Nanobody design review for an Immunity protein 30 domain-containing protein

The target is an Immunity protein 30 domain-containing protein from Bacillales, possibly a single domain of it: MINKTWKGRLSLDIKSHLKRLYDNRLLESENEIRDFNESLMEVIAYNDVSVITDLCLVLDDETEQFEVMFDLIHGIESLYKNNIEEGLVCIAKAFPKMINAAKEWVEILHYRILNHPQVRLAYGKVLLGFDPSIMISIKELLIDIKNEDPDMFSESVNEVIKSI

The starting binder is a nanobody (VHH): DVQLVESGGGLVQAGGSLRLSCAASGFIFRRYAMYWGRQAPGKGREWVSGITAGGSFTAYAKSVKGRFTISRDNAKNTLYLQMNNLKPEDTALYYCARDADIFDPQPYWGQGTQVTVSS

A model of the two together, with the target as the first chain:
Amino acid sequence: MINKTWKGRLSLDIKSHLKRLYDNRLLESENEIRDFNESLMEVIAYNDVSVITDLCLVLDDETEQFEVMFDLIHGIESLYKNNIEEGLVCIAKAFPKMINAAKEWVEILHYRILNHPQVRLAYGKVLLGFDPSIMISIKELLIDIKNEDPDMFSESVNEVIKSI
Amino acid sequence: DVQLVESGGGLVQAGGSLRLSCAASGFIFRRYAMYWGRQAPGKGREWVSGITAGGSFTAYAKSVKGRFTISRDNAKNTLYLQMNNLKPEDTALYYCARDADIFDPQPYWGQGTQVTVSS
């Protein structure tokens, strides 16, 4: 049985796969969707939390391919579920560029962070020590999320921002 | 215990309309993206439509875009699919699903409701 940690099977050209995801992210043809899905599978199988920053930059509000963008969200989460703080650092690093191209997907990703006490508390910890300009930008997004649906998000957002 | 119970299926003539409902319980419905899928006899499952937790972002498979509308009522824990201008190829068992979660990576599917479109 082939060992999934075998480096020869998983190591081929991860940077190329990340570039291919980015180049095809608008998903305007069946070829683009196929190429995107193939590269996403390879990047997720590589199973390295450090690729999360690059994966976040692939999110884009301009595509109508909701299912594929959610597959990307699921892939990001699969990479960090056992390395929560490290993954959240990678998400925060991507935030300045990610918010410009993909505000709706950034909000969705943050809803999902806020849904889980373990994850959102880790996010507060990560942000406390983070670059102040990025931390402030993320805080502004969280406050916007709270204001849009205070019944759903006030408690979870307040838990994150009270420590930063 | 998660439960998703679909209803509103039935037999309808081509060109007609149906509205499907999915009653959710056993989880905090408003926190999850939801979607509809369908499975025609002898075929694999096909993704049909999805909606975000707050309802602000919706998407559709090309085959149903412009004819189907997904919506949700978070106060009633209910997901809807309005299906207009139905075609025989829309005949399938329709499932609602709760999206996968970081700690539960498999979507949870309902039992399904049958839609049959006669020509």
């Amino acid at each position: 049985m082939i060992n999934k940690t075998w480096k020869g099977r998983l190591s081929l050209d991860i940077k190329s796969h990340l570039k291919r995801l980015y180049d095809n992210r608008l998903l305007e043809s069946e070829n683009e969707i196929r190429d995107f899905n193939e590269s996403l599978m390879e990047v997720i199988a590589y199973n390295d939390v450090s690729v999360i920053t690059d994966l976040c930059l692939v999110l884009d509000d301009e595509t109508e391919q909701f299912e594929v963008m959610f597959d990307l969200i699921h892939g990001i989460e699969s990479l960090y579920k056992n390395n929560i703080e490290e993954g959240l650092v990678c998400i925060a690093k991507a935030f300045p560029k990610m918010i410009n191209a993909a505000k709706e997907w950034v909000e969705i990703l943050h809803y999902r962070i806020l849904n889980h006490p373990q994850v959102r508390l880790a996010y507060g910890k990560v942000l406390l020590g983070f670059d102040p300009s990025i931390m402030i930008s993320i805080k502004e997004l969280l406050i916007d999320i709270k204001n849009e649906d205070p019944d759903m998000f006030s408690e979870s957002v307040n838990e994150v921002i009270k420590s930063i | 215990d998660v439960q998703l119970v679909e209803s509103g299926g039935g037999l309808v003539q081509a060109g007609g309309s149906l509205r499907l409902s999915c009653a959710a319980s056993g989880f905090i419905f408003r926190r999850y993206a939801m979607y509809w899928g369908r499975q025609a006899p002898g075929k694999g499952r096909e993704w049909v439509s999805g909606i975000t937790a707050g309802g602000s972002f919706t998407a559709y498979a090309k085959s149903v875009k412009g004819r189907f509308t997904i919506s949700r009522d978070n106060a009633k824990n209910t997901l809807y699919l309005q299906m207009n201008n139905l075609k025989p190829e829309d005949t399938a068992l329709y499932y609602c699903a709760r999206d996968a979660d970081i700690f539960d990576p498999q979507p949870y599917w309902g039992q399904g409701t049958q839609v049959t479109v006669s020509s």

The site is mostly helical. The starting binder's CDR1, CDR2 and framework cover a hydrophobic patch around target Phe66 and Phe70, and CDR1 also reaches target Met152. CDR3 lies across target His74, Tyr80, Arg112 and His116. Numbering is sequential along each chain and follows no antibody scheme. All structures and binding effects here are computed predictions, not experimental findings.

1. With S56R present, predicted binding to the target is enhanced. In CDR2, Ser56 has no lasting target contact, whereas Arg56 forms a salt bridge with target Glu148. The long, positive side chain probably helps by reaching a carboxylate that serine cannot. This variant becomes the incumbent, the design on which the next round builds.

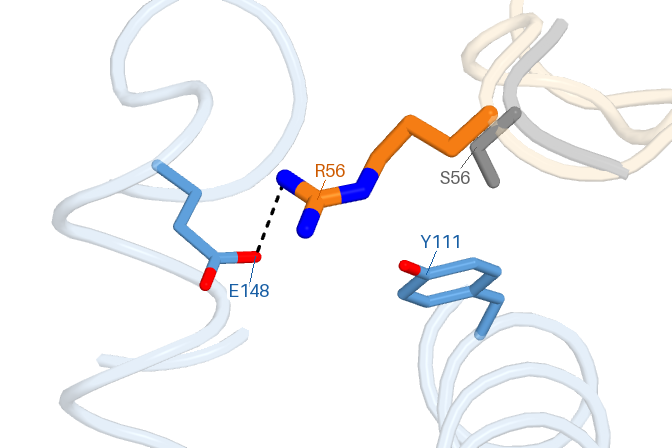
S56R is shown with target Tyr111 and Glu148, with the old side chain in gray, the new one in orange and target residues in blue. In every panel, a dashed line is a polar contact in that particular model; the text follows the consensus of the predictions, so the two can differ.

2. The A100V variant shows reduced binding in the model, and the incumbent stays. Either residue at this CDR3 position touches target His74 and makes a backbone hydrogen bond to target Arg112. The variant even adds contacts elsewhere, with target Asn115 and Gln118. Branched valine may crowd the spot, but the contacts do not explain the loss.

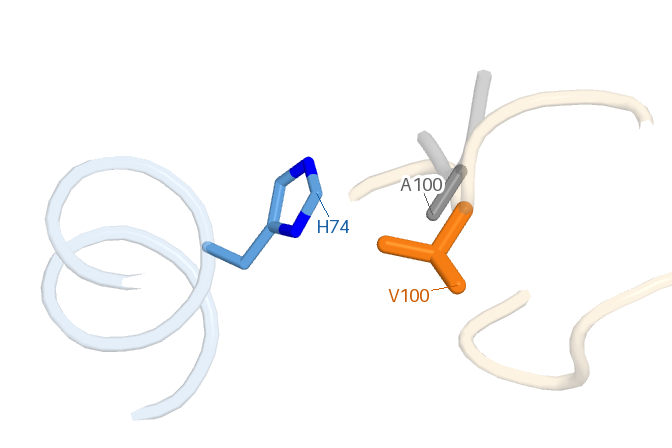
A100V is shown beside target His74.

3. With R30L, the binder is predicted to perform much like the incumbent, which stays. Leucine rests against target Met152 as the CDR1 arginine does, suggesting that a hydrocarbon stretch matters more here than charge.

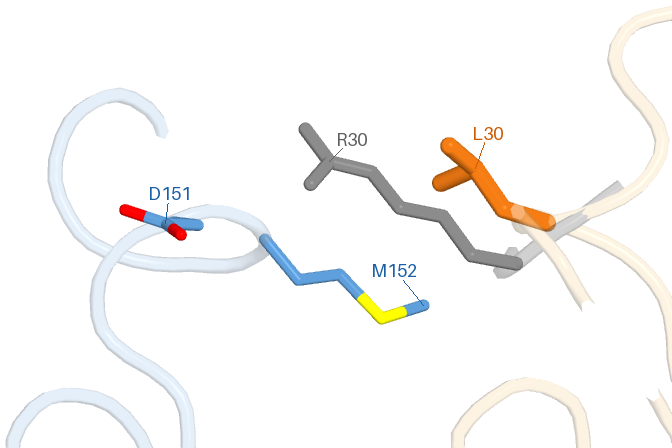
R30L is shown with target Asp151 and Met152.

4. Once I102N is made, the modelled interaction is undermined, and the edit is dropped. Ile102 in CDR3 nestles among target Glu77, Tyr80, Lys81 and His116. Asparagine keeps only His116 of these and adds a hydrogen bond to the backbone of target Arg112. Binder Phe103 takes over the Tyr80 and Lys81 contacts, while binder Asp101 loses its hydrogen bond to His116. A polar amide seems a poor substitute for hydrophobic bulk here.

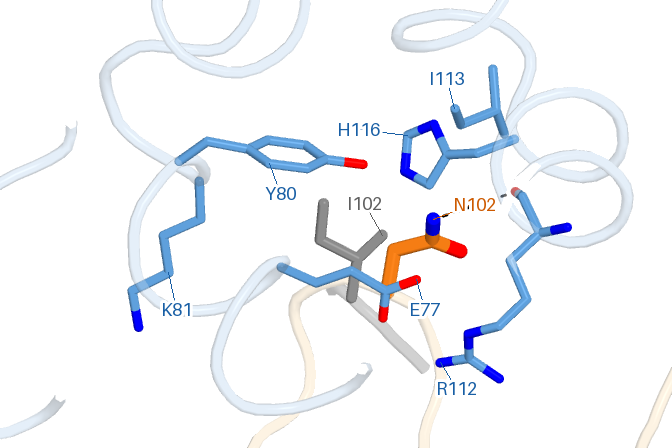
I102N is shown among target Glu77, Tyr80, Lys81, Arg112 and His116.

5. The I102K variant's predicted grip is far looser than before, so Ile102 stays. The model cannot place this binder reliably, leaving no new contacts to interpret. Plausibly, a charged amine is costly to bury where isoleucine sits, close to target Lys81.

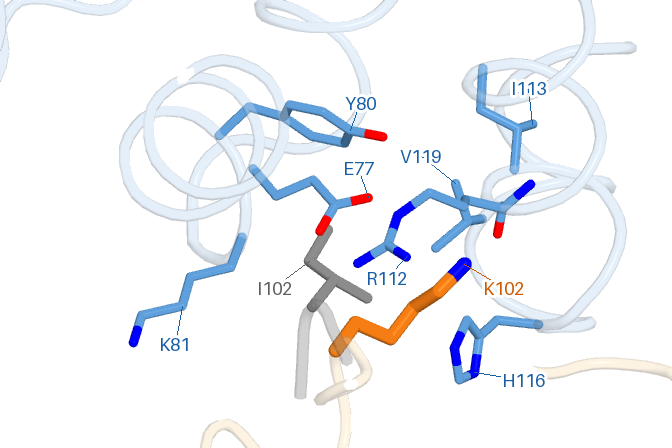
I102K, laid onto the earlier design's pose, is shown with target Glu77, Tyr80, Lys81 and His116.

6. If A33P goes ahead, the incumbent is expected to be by far the better binder, so the edit is dropped. Ala33 in CDR1 lies against target Phe70, while the variant has no dependable binding arrangement. Proline restricts the backbone and lacks an amide hydrogen, so it may distort this part of the binder.

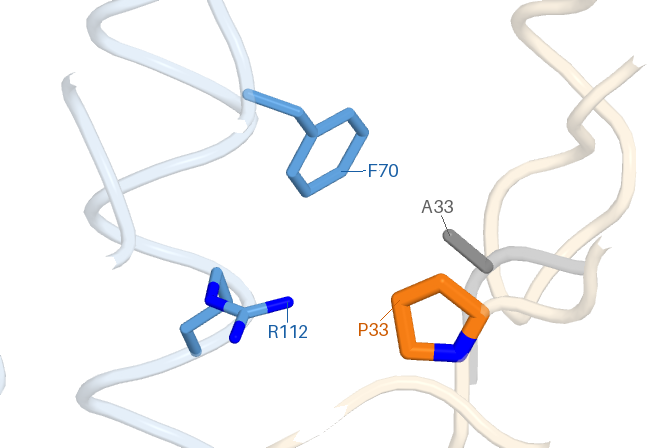
A33P is shown with target Phe70 and Arg112.

7. In the presence of F57R, computed binding is enhanced. Phe57 in CDR2 touches target Phe66, Glu104 and Ile108. Arg57 keeps Phe66, meets target Trp105 and Asp61, hydrogen-bonds to the Asp61 backbone and forms a salt bridge with Glu104. Elsewhere, binder Arg31 gains contact with target Met152, and binder Thr52 leaves target Ile108. Arginine seems to suit this border, offering its stem to aromatic rings and its tip to acidic surroundings. The incumbent is now S56R+F57R.

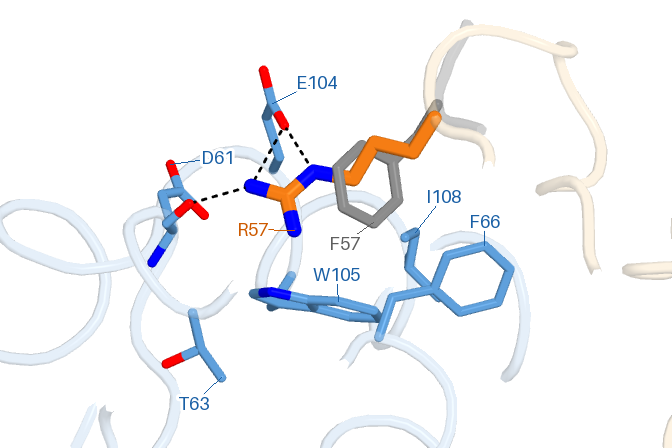
F57R is shown with target Asp61, Phe66, Glu104, Trp105 and Ile108.

8. The R30S variant shows reduced predicted binding and is set aside. In this comparison Arg30 lies against target Met152 and also forms a salt bridge with target Asp149. Serine only grazes Met152, and binder Arg31 and Thr52 lose their contacts with target Met152 and Phe70, respectively. Since uncharged leucine is tolerated, lost coverage of the methionine is a likelier cause than lost charge.

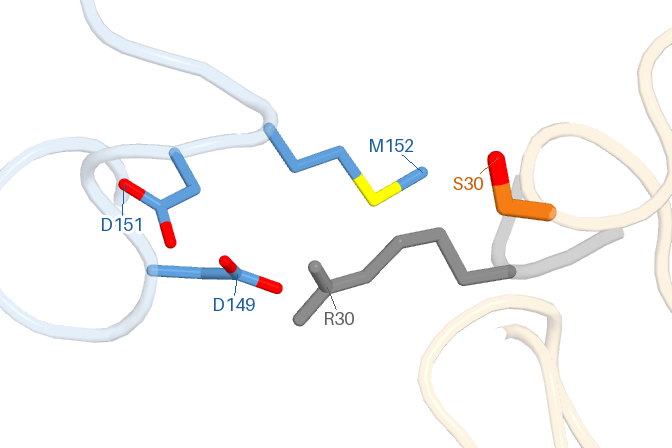
R30S is shown with target Asp149, Asp151 and Met152.

9. With F103V, the binder is predicted to underperform the incumbent by a wide margin, so Phe103 stays. This CDR3 ring covers target His116 and Val119, whereas valine reaches only His116. Binder Ala100 also loses touch with target His74. Hydrophobic character without enough reach appears insufficient.

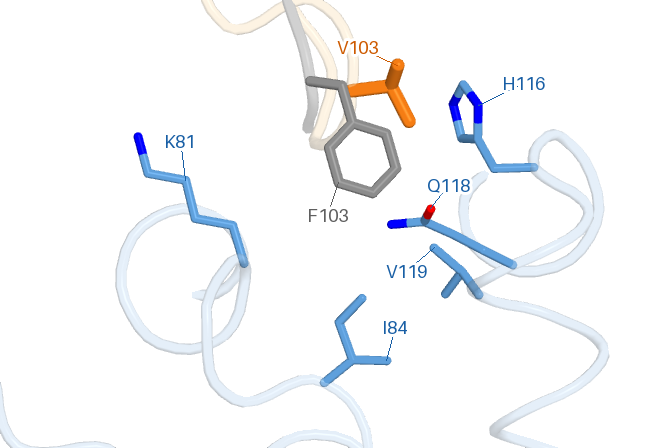
F103V is shown with target Ile84, His116 and Val119.

10. Once F103H is made, the computed interaction is severely undermined, and the incumbent stands. Histidine touches and hydrogen-bonds to target His116 but misses target Val119. Binder Asp101 loses its own bond to His116, and binder Thr52 shifts from target Phe70 to Phe66. The smaller, more polar ring probably cannot replace phenylalanine's hydrophobic contact.

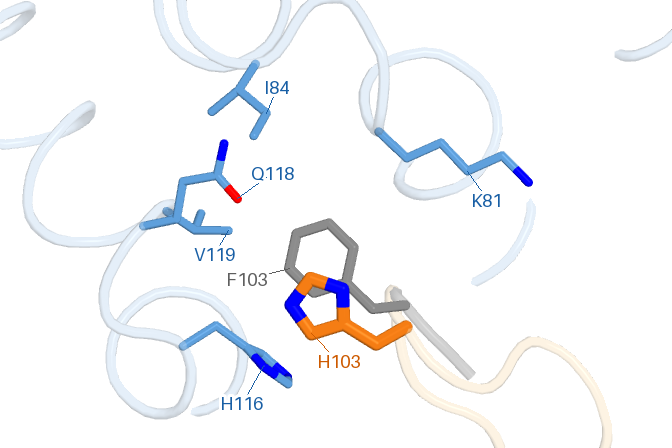
F103H is shown with target His116, Gln118 and Val119.

11. The F103Y variant's modelled grip is about as tight as before, and the edit is not carried forward. Tyrosine retains target His116 and Val119 and adds a hydrogen bond to target Gln118. Among other shifts, binder Arg56 gains a salt bridge with target Glu104. These additions bring no clear benefit, but the series suggests that a large ring reaching Val119 is what matters.

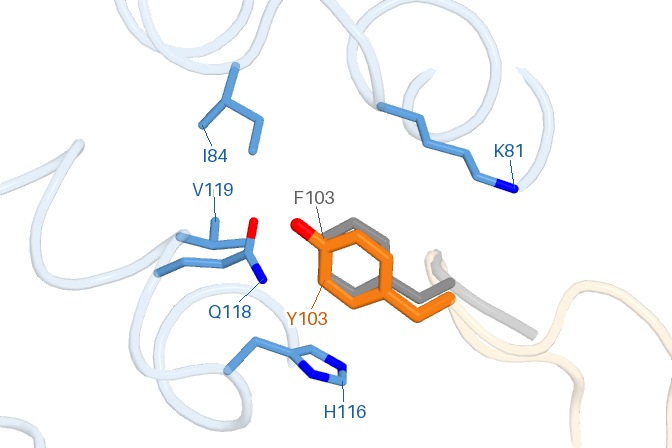
F103Y is shown beside target His116, Gln118 and Val119.

12. If A100G goes ahead, the incumbent is predicted to remain the better binder, so Ala100 stays. Glycine keeps the backbone hydrogen bond to target Arg112 but loses target His74, and binder Asp101 no longer bonds to target His116. With valine also worse, alanine's methyl group looks like the best fit of those tried.

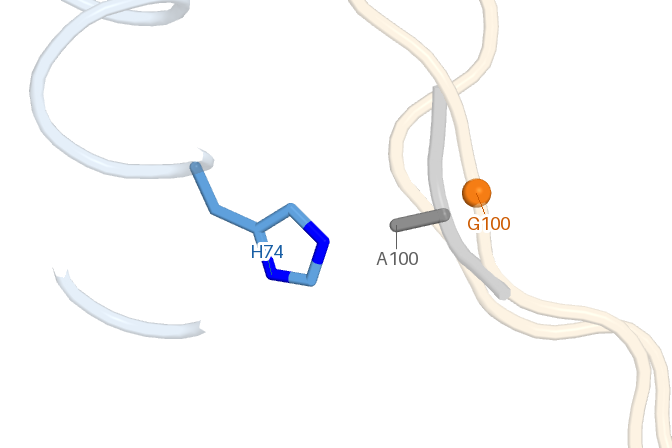
A100G is shown beside target His74.

13. In the presence of Y35N, predicted binding appears essentially unaffected, and the incumbent stays. Tyr35 in CDR1 only brushes target Phe66 and Phe70, and asparagine brushes just Phe66. Nearby contacts rearrange, with binder Trp47 meeting Phe66 and binder Asp99 replacing Thr52 against Phe70. The tyrosine seems to contribute little that its neighbours cannot supply.

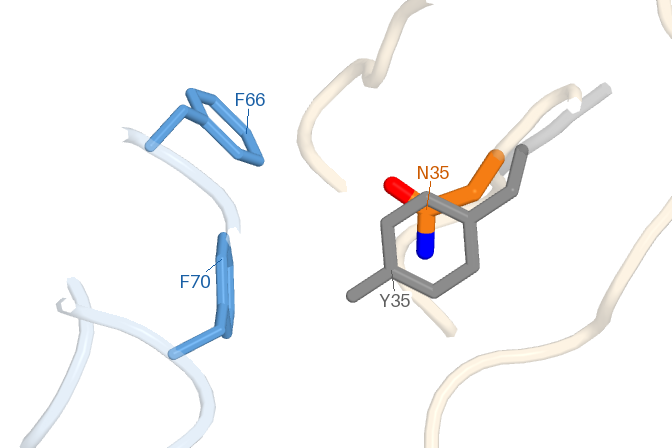
Y35N is shown with target Phe66 and Phe70.

14. The I102L variant shows reduced binding in the model and is dropped. Leucine meets target Glu77, Tyr80, Lys81 and His116 just as isoleucine does, so the contacts leave the result unexplained. The different branching may alter the fit or the loop's preferred shape.

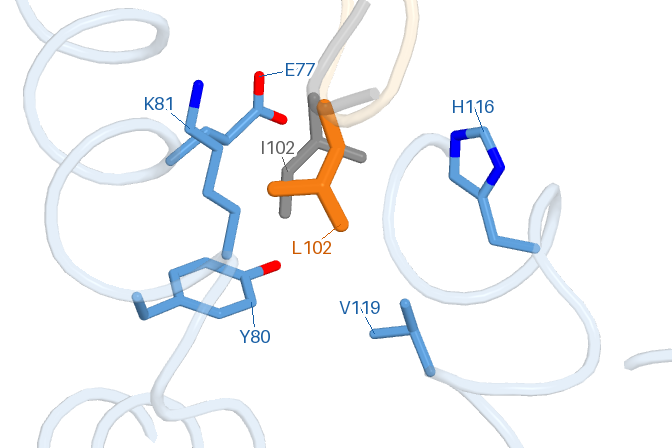
I102L is shown among target Glu77, Tyr80, Lys81 and His116.

15. With G54N, the binder is predicted to outperform the incumbent. Gly54 in CDR2 has no consistent target contact, while Asn54 hydrogen-bonds to target Tyr111. Binder Tyr35 also settles against target Phe66. The amide probably helps by giving Tyr111 a polar partner where glycine has no side chain to offer. The edit joins the incumbent.

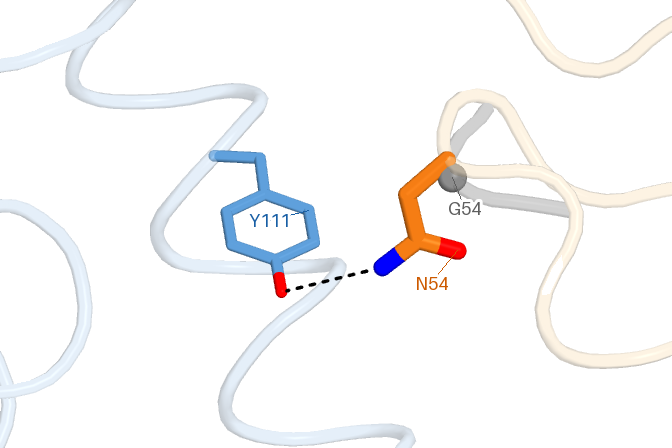
G54N is shown beside target Tyr111.

16. Once Y35F is made, the predicted interaction is preserved at about the level of the incumbent, which stays. Tyr35 rests on target Phe66, and phenylalanine touches both target Phe66 and Phe70. Neither the hydroxyl nor the added contact appears decisive, in keeping with the tolerance for asparagine here.

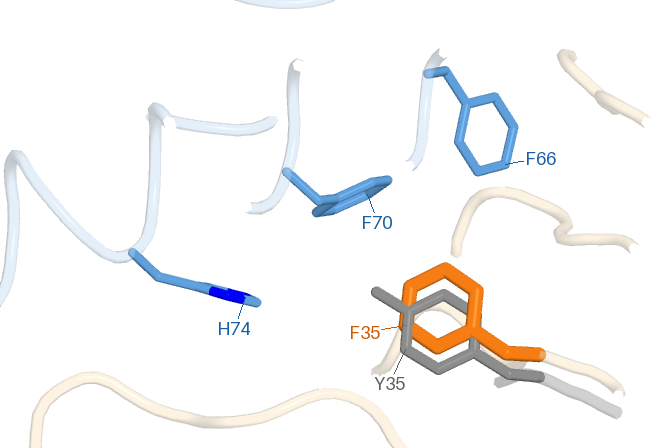
Y35F is shown with target Phe66, Phe70 and His74.

The best design overall is G54N+S56R+F57R. It is predicted to bind far better than the start, and its interface is modelled with confidence.

Its sequence is: DVQLVESGGGLVQAGGSLRLSCAASGFIFRRYAMYWGRQAPGKGREWVSGITANGRRTAYAKSVKGRFTISRDNAKNTLYLQMNNLKPEDTALYYCARDADIFDPQPYWGQGTQVTVSS

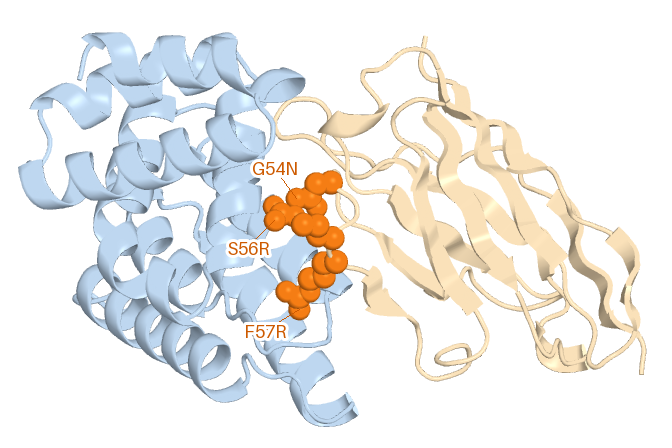
The whole final complex shows the target in pale blue and the binder in pale orange, with the side chains of G54N+S56R+F57R as orange spheres.

Against this target, the predictions favor a closely fitted CDR3. That means a small Ala100 against target His74, isoleucine at 102 beside target Tyr80, and phenylalanine or tyrosine at 103 to span target His116 and Val119. Binder Asp99 and Asp101 add polar links to target His74, Arg112 and His116, though no round tests them. In CDR1, the predictions favor keeping Ala33 against target Phe70 and having arginine or leucine at 30 to cover target Met152, while position 35 is permissive.

The predicted gains come from polar side chains in CDR2: Asn54 for target Tyr111, Arg56 for target Glu148, and Arg57 for target Glu104 and the adjacent aromatic patch. The predictions disfavor serine at binder position 30, proline at 33, glycine or valine at 100, asparagine, lysine or even leucine at 102, and valine or histidine at 103. New polar contacts appear most useful where they extend the interface while leaving the hydrophobic fit of CDR3 intact.